# Side-chain substitutions in a minibinder against a ChsH2 OB-fold protein

The target, a ChsH2 C-terminal OB-fold domain-containing protein from Streptomyces, presents a site of strands and loops where nonpolar side chains lie among tyrosine hydroxyls and exposed backbone groups. A binder must cover the nonpolar surface without leaving buried polar groups short of hydrogen bonds. All structures here are models, and every binding outcome is a prediction drawn from them rather than a measurement.

Target sequence: MGPRGTVTTYCIVNIKAKNLDIEVPYVYAHIALDGADLALHGRIGGIPYDQVRMGLRVEPVWTDGGRHPDHYRPTGEPDADYETYKELL

Starting 93-residue minibinder: GLSKLEIAYTPLSAEELRENRAALEEIAREDSEAALHATNKIVEALILEGREAEARRMNRDLLRRARERRDPRFFAQFLGRAGFIKYFFARPQ

Folding the sequences together gives this model.
């Protein structure tokens, strides 16, 4: 299990790239990872796209053989306080 | 056809973006929340068309407008789009 994180910024993506077989719409998000001065981008799944928001607490979902999470999904935690991530906006 | 509300406020497929481009541009000229949503969709269309510089410029205008409204929901989404533009155009086409 990789570190949990907090969604800071995100967008709903409705375009399909020729070399990317992901169902649209999907959410592309900036995720601030717990415990490190580190952030990355990833897809948000396991939640309706219109419910993704700043402060959403997420955890990685892995597939076989992947070096990177397949996507991130909600943890069920309360949303992070705005004060904890506002400087990353 | 799609109503103004549907065009501005719901996700549009690539085909719907093309079909409704003129309507999106008309809505985008308004001084309204709907105009921000329509402009955001026009940015998506520009990305599909490979027009990176125009997409970046229009998205920067959206960011400016979002700050003026002081609504973090818009700001977060338009910042997210800025990251997506960089990601999309860094990929092999």
């Amino acid at each position: 299990m990789g570190p949990r994180g907090t969604v800071t910024t995100y967008c709903i993506v409705n375009i399909k790239a020729k070399n990317l077989d992901i169902e649209v719409p999907y959410v592309y998000a900036h995720i601030a990872l717990d415990g490190a001065d580190l952030a990355l981008h990833g897809r948000i799944g396991g939640i309706p796209y219109d419910q993704v928001r700043m402060g959403l607490r997420v955890e990685p979902v892995w597939t076989d053989g992947g070096r990177h999470p397949d996507h991130y999904r909600p943890t069920g935690e309360p949303d992070a306080d705005y004060e904890t991530y506002k400087e990353l906006l | 056809g799609l109503s103004k509300l549907e065009i501005a406020y719901t996700p549009l497929s690539a085909e719907e973006l093309r079909e409704n481009r003129a309507a999106l541009e008309e809505i985008a000229r308004e001084d309204s929340e709907a105009a921000l949503h329509a402009t955001n969709k026009i940015v998506e269309a520009l990305i599909l068309e490979g027009r990176e510089a125009e997409a970046r410029r229009m998205n920067r205008d959206l960011l400016r407008r979002a700050r003026e409204r002081r609504d973090p929901r818009f700001f977060a989404q338009f910042l997210g789009r800025a990251g997506f533009i960089k990601y999309f155009f860094a990929r092999p086409q």

The binder lays its fifth helix along the target's strand residues Thr9 to Val13 and Tyr28, while its third helix meets the target loop bearing Asn14 and Ile15. Each variant is built from and compared with the baseline, the best design so far.

## 1. L12S/P72Y/F84I/Y87G

The predicted effect of L12S/P72Y/F84I/Y87G is strongly negative, and no reliable complex emerges. In the baseline, binder Phe84 covers target Cys11, Val13, Ile15 and Tyr28, and binder Tyr87 also meets that tyrosine. Binder Pro72 rests against target Met54, and binder Leu12 grazes target Asn14. Removing both aromatic rings may be costly, but the four substitutions cannot be separated here.

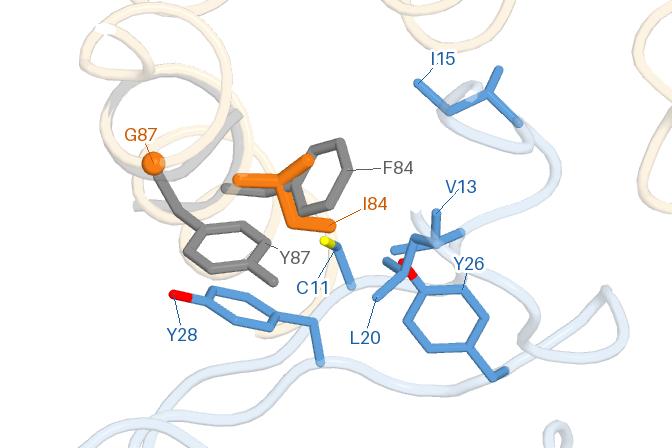
F84I and Y87G, overlaid on the baseline pose near target Val13, Ile15 and Tyr28, with old side chains gray, new ones orange and target residues blue. Throughout, dashed lines are the polar contacts of just the one model drawn; some don't hold up in repeat predictions, and the text doesn't count them.

## 2. F84I

With F84I alone, computed binding falls sharply and the binder has no dependable placement. Isoleucine remains hydrophobic, but it is shorter and branches near the backbone, so it probably cannot span the target surface from Cys11 to Tyr28 as a flat ring does.

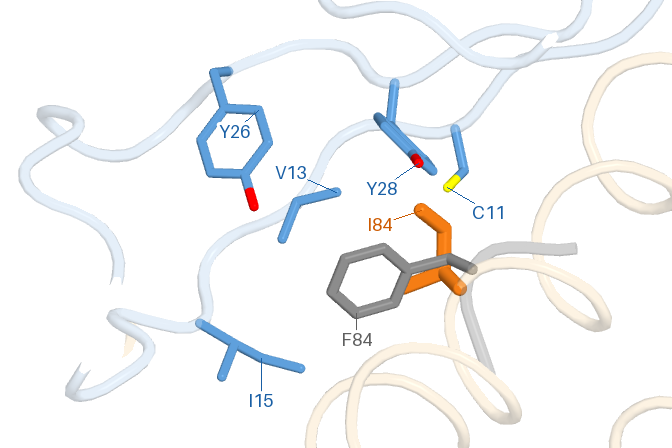
F84I beside target Cys11, Val13, Ile15 and Tyr28.

## 3. L79M/R81P/F84H/P92I

L79M/R81P/F84H/P92I has a large negative predicted effect, leaving the docking uncertain. Baseline Arg81 touches target Cys11 and hydrogen-bonds to the backbone of target Ile12; proline offers no donor and tends to disrupt helices. Histidine brings polarity to a largely nonpolar patch. Binder Leu79's contacts with target Thr9 and Leu89, and binder Pro92's backbone bond to target Asn19, are also at stake, so no single cause can be assigned.

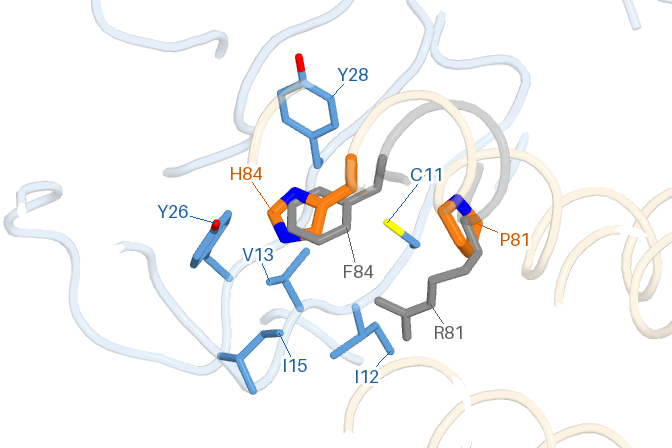
F84H and R81P near target Cys11, Ile12, Val13 and Tyr28.

## 4. F84M

Computed binding drops steeply with F84M, and the model settles on no trustworthy arrangement. Methionine is longer and more adaptable than isoleucine, yet it too is a poor replacement. The target patch around Val13 and Tyr28 appears to favor the breadth and rigidity of a phenyl ring.

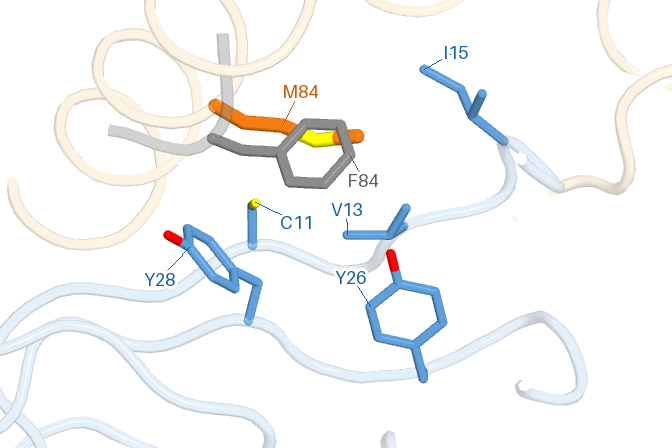
F84M among target Cys11, Val13, Ile15 and Tyr28.

## 5. F75W/A76F/L79I/R91K

For F75W/A76F/L79I/R91K, the predicted effect is heavily negative, with no credible bound structure. Baseline Ala76 lies against target Met54 and shares a backbone hydrogen bond with target Tyr10, a close approach that phenylalanine might obstruct. Binder Phe75 and Leu79, both touching target Leu89, change shape as well, as does the peripheral binder Arg91. Crowding is plausible but unproven.

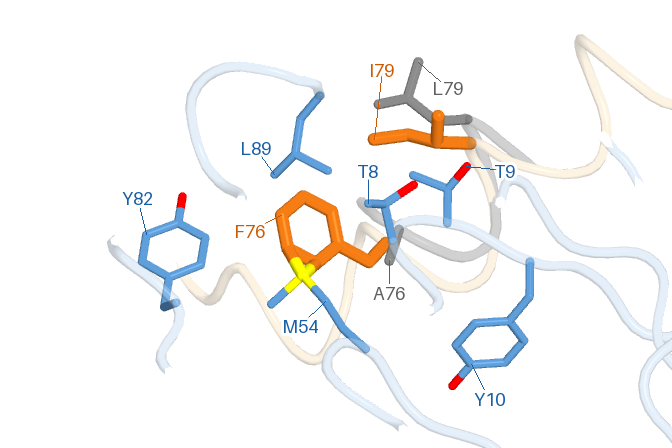
A76F and L79I near target Thr9, Tyr10, Met54 and Leu89.

## 6. L79F

L79F lowers computed binding. Leucine reaches both Thr9 and Leu89 of the target, whereas the ring keeps only Thr9. Binder Gly80 gains a backbone hydrogen bond with target Tyr10, but binder Phe88 loses target Ala17, suggesting that the larger side chain shifts the helix slightly.

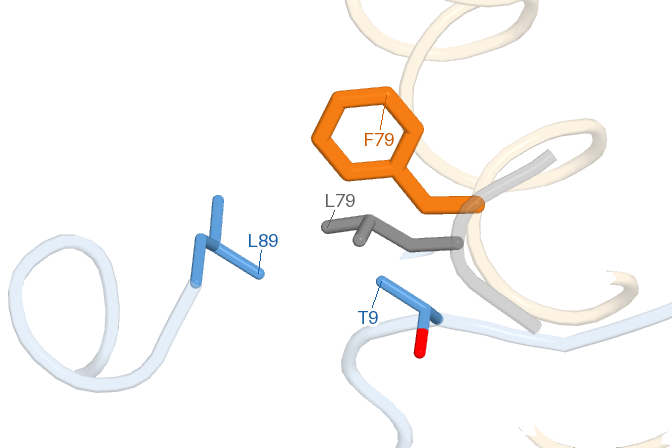
L79F with target Thr9 and Leu89.

## 7. G80M

Computed binding goes far down with G80M, and the complex cannot be modeled with confidence. Binder Gly80 only brushes target Thr9, Tyr10, Cys11 and Tyr28. With so many neighbors close by, its lack of a side chain probably lets the helix approach the strands, whereas methionine would force them apart.

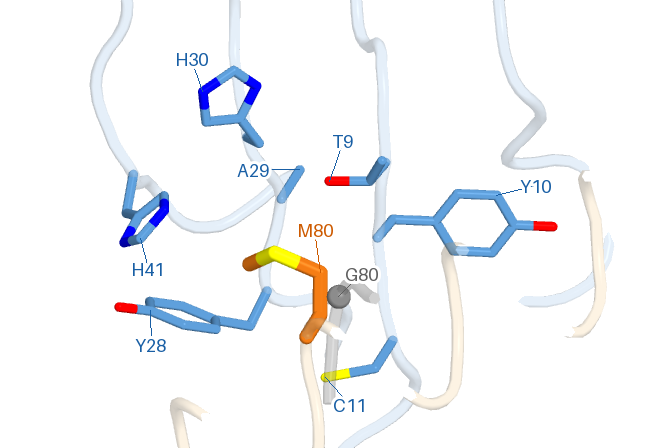
G80M facing target Thr9, Tyr10, Cys11 and Tyr28.

## 8. A76K/R81L/R91Q/P92A

The predicted effect of A76K/R81L/R91Q/P92A is severely negative, and the binder's position is unresolved. Lysine puts length and charge where alanine sat close to target Met54, while leucine lacks the side-chain donors arginine can offer to the backbone of target Ile12. Either could matter, as could the two changes in the binder's tail near target Asn19.

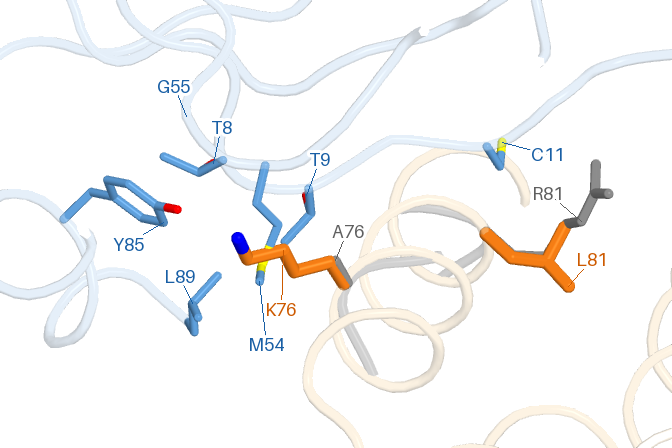
A76K and R81L, overlaid on the baseline pose near target Thr9, Cys11 and Met54.

## 9. Y87L

With Y87L, computed binding goes down. Both the old and new side chains touch target Tyr28, so the contacts alone do not explain the decline. An aromatic ring may simply complement that tyrosine better than a smaller aliphatic group.

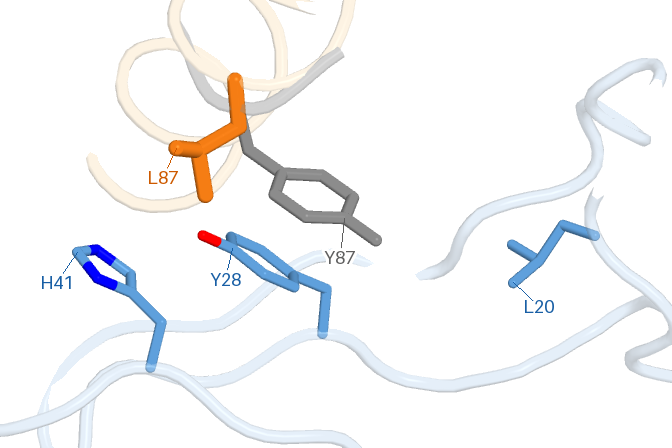
Y87L near target Leu20, Tyr28 and His41.

## 10. F84V

F84V has a strongly negative predicted effect and yields no convincing binding mode. Valine presumably leaves much of the surface formed by target Cys11, Val13, Ile15 and Tyr28 uncovered. Together with isoleucine and methionine, it suggests that hydrophobicity alone is insufficient here.

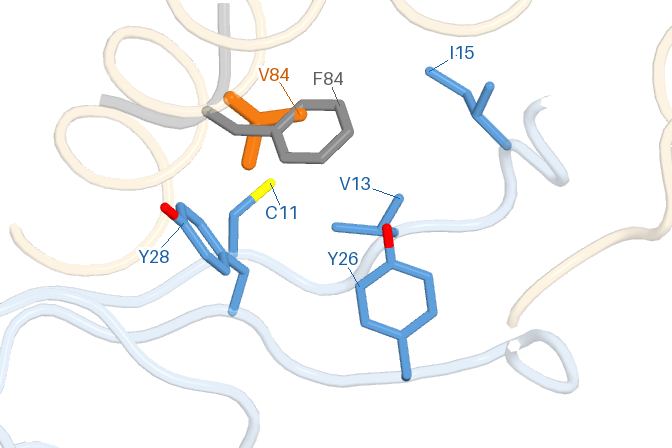
F84V opposite target Cys11, Val13, Ile15 and Tyr28.

## 11. L12I

Computed binding goes down substantially with L12I. Either isomer in this binder loop makes only glancing contact with target Asn14. Binder Glu44 gains a hydrogen bond to that asparagine, and binder Phe84 loses target Ile15. Branching nearer the backbone may alter the loop, but these small changes do not account for so large an effect.

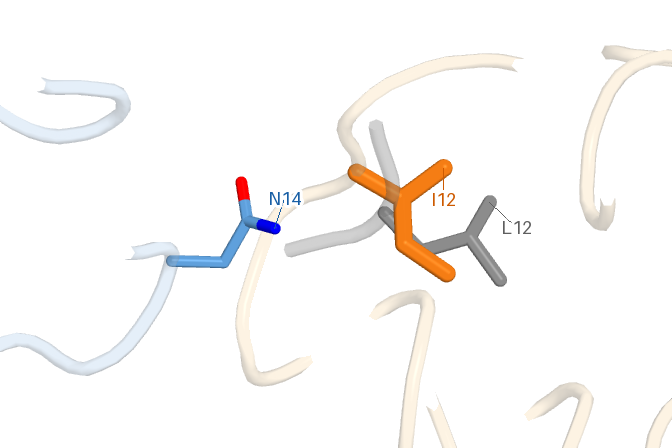
L12I next to target Asn14.

## 12. G83A

The predicted effect of G83A is strongly positive, and this variant becomes the baseline. Glycine scarcely reaches target Tyr28, whereas the added methyl group settles against target His41. It probably fills a small gap, and alanine also favors helix formation. Binder Pro11 gains contact with target Asn14, and binder Arg73 with target Met54. Binder Phe84 and Phe88 both lose target Ile15, so those particular contacts seem dispensable.

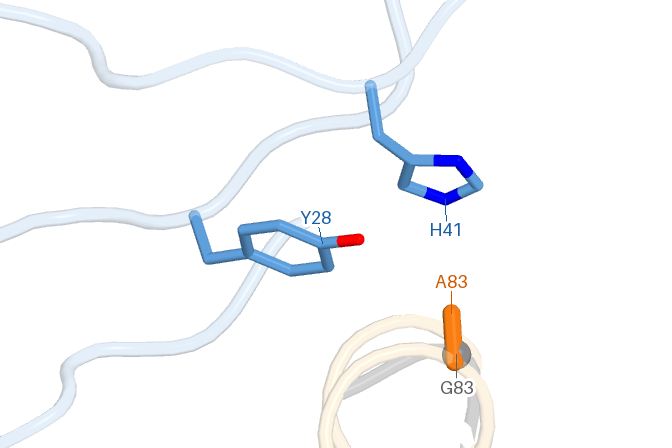
G83A beside target Tyr28 and His41.

## 13. L79F

On the baseline containing Ala83, L79F sends computed binding sharply down. The ring again keeps target Thr9 and loses target Leu89. Binder Phe84 and Phe88 regain target Ile15, while binder Pro11 loses target Asn14. In both backgrounds, leucine seems the better shape for bridging its two partners.

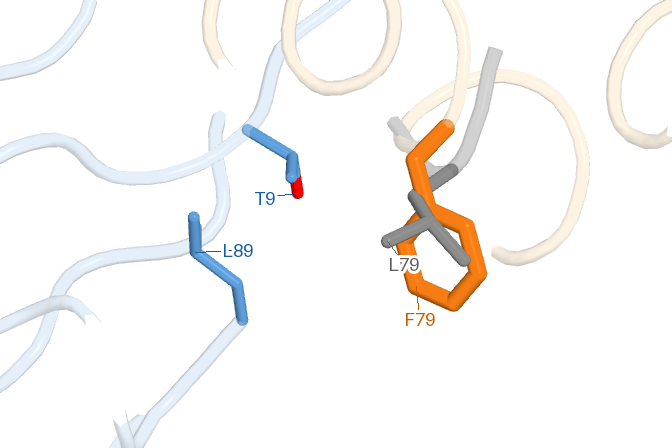
L79F, in the Ala83 background, with target Thr9 and Leu89.

## 14. R73E

Computed binding goes up with R73E, which is carried forward. Arginine touches only target Met54. Glutamate keeps that contact, adds contacts with target Tyr10 and Arg53, and hydrogen-bonds to Tyr10 and the Met54 backbone. Binder Gln77 also gains a hydrogen bond to target Tyr10. The carboxylate probably helps by accepting these bonds of its own, and its charge may better suit the neighboring target arginine.

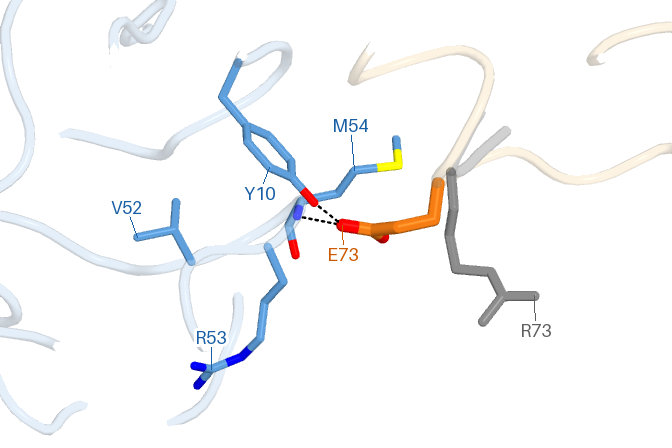
R73E among target Tyr10, Arg53 and Met54.

## 15. A23I/A35G/L48S/F75L

A23I/A35G/L48S/F75L has a positive predicted effect, and all four substitutions enter the baseline. Binder positions 23 and 35 make no persistent target contact before or after. Serine at 48 still touches target Ile15, and leucine at 75 skims target Leu89, where this baseline's phenylalanine had no stable contact.

Binder Glu44 gains a hydrogen bond to the backbone of target Ile15, and binder Arg91 reaches target Leu20, although binder Glu73 loses target Arg53. The smaller serine might let the third helix settle closer, but no substitution can be credited individually.

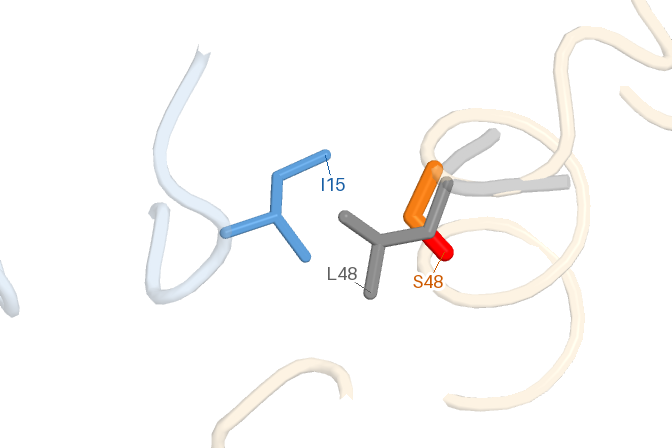
L48S beside target Ile15.

## 16. L12R/E73Y/L79A/Y87Q

Under L12R/E73Y/L79A/Y87Q, computed binding declines steeply. Binder Tyr73 loses glutamate's hydrogen bond to target Tyr10 and only grazes target Met54. Binder Ala79 keeps target Thr9 but falls short of Leu89. Binder Gln87 still meets target Tyr28, and binder Arg12 retains a backbone bond to target Asn14. Binder Phe88 regains target Ile15, but binder Glu44 loses its bond to that residue's backbone. Several losses probably contribute.

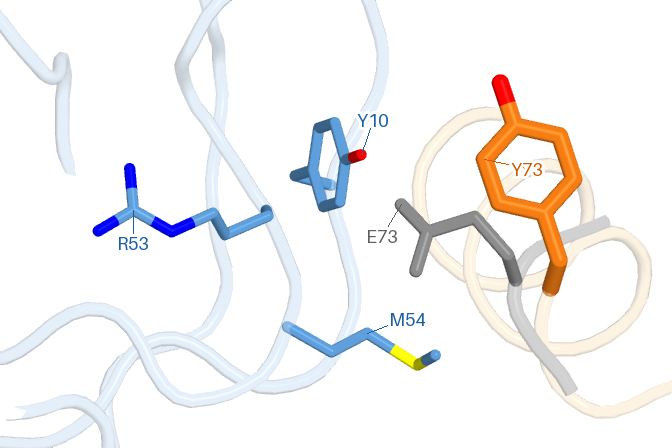
E73Y near target Tyr10, Arg53 and Met54.

## The resulting design and the preferences of the site

The best design is variant 15, which carries A23I/A35G/L48S/R73E/F75L/G83A. Its computed binding is far above that of the starting design, and its interface is modeled with confidence.

Final sequence: GLSKLEIAYTPLSAEELRENRAILEEIAREDSEAGLHATNKIVEALISEGREAEARRMNRDLLRRARERRDPEFLAQFLGRAAFIKYFFARPQ

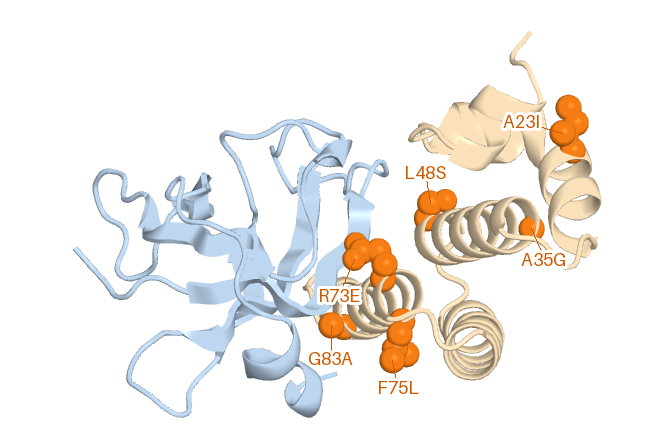
The whole final complex, with the target pale blue, the binder pale orange and side chains that differ from the start as orange spheres.

The predictions favor a closely fitted fifth helix. Binder position 84 wants phenylalanine over target Cys11, Val13 and Tyr28, with tyrosine at 87 beside that same Tyr28. Leucine at 79 bridges target Thr9 and Leu89. Small residues suit the close approaches: glycine at 80, alanine at 83 against target His41 and, on less direct evidence, alanine at 76.

Around this core, the models favor glutamate at binder position 73, which joins binder Gln77 in hydrogen bonding to target Tyr10. Binder Glu44 and Arg81 engage the target backbone at Asn14/Ile15 and Ile12, respectively, though neither is tested alone.

The predictions argue against aliphatic replacements at binder positions 84 and 87, a phenyl ring at 79, a long side chain at 80 and isoleucine at 12. Overall, they favor side chains sized to the available space, with hydrogen-bond partners for the target's exposed polar groups.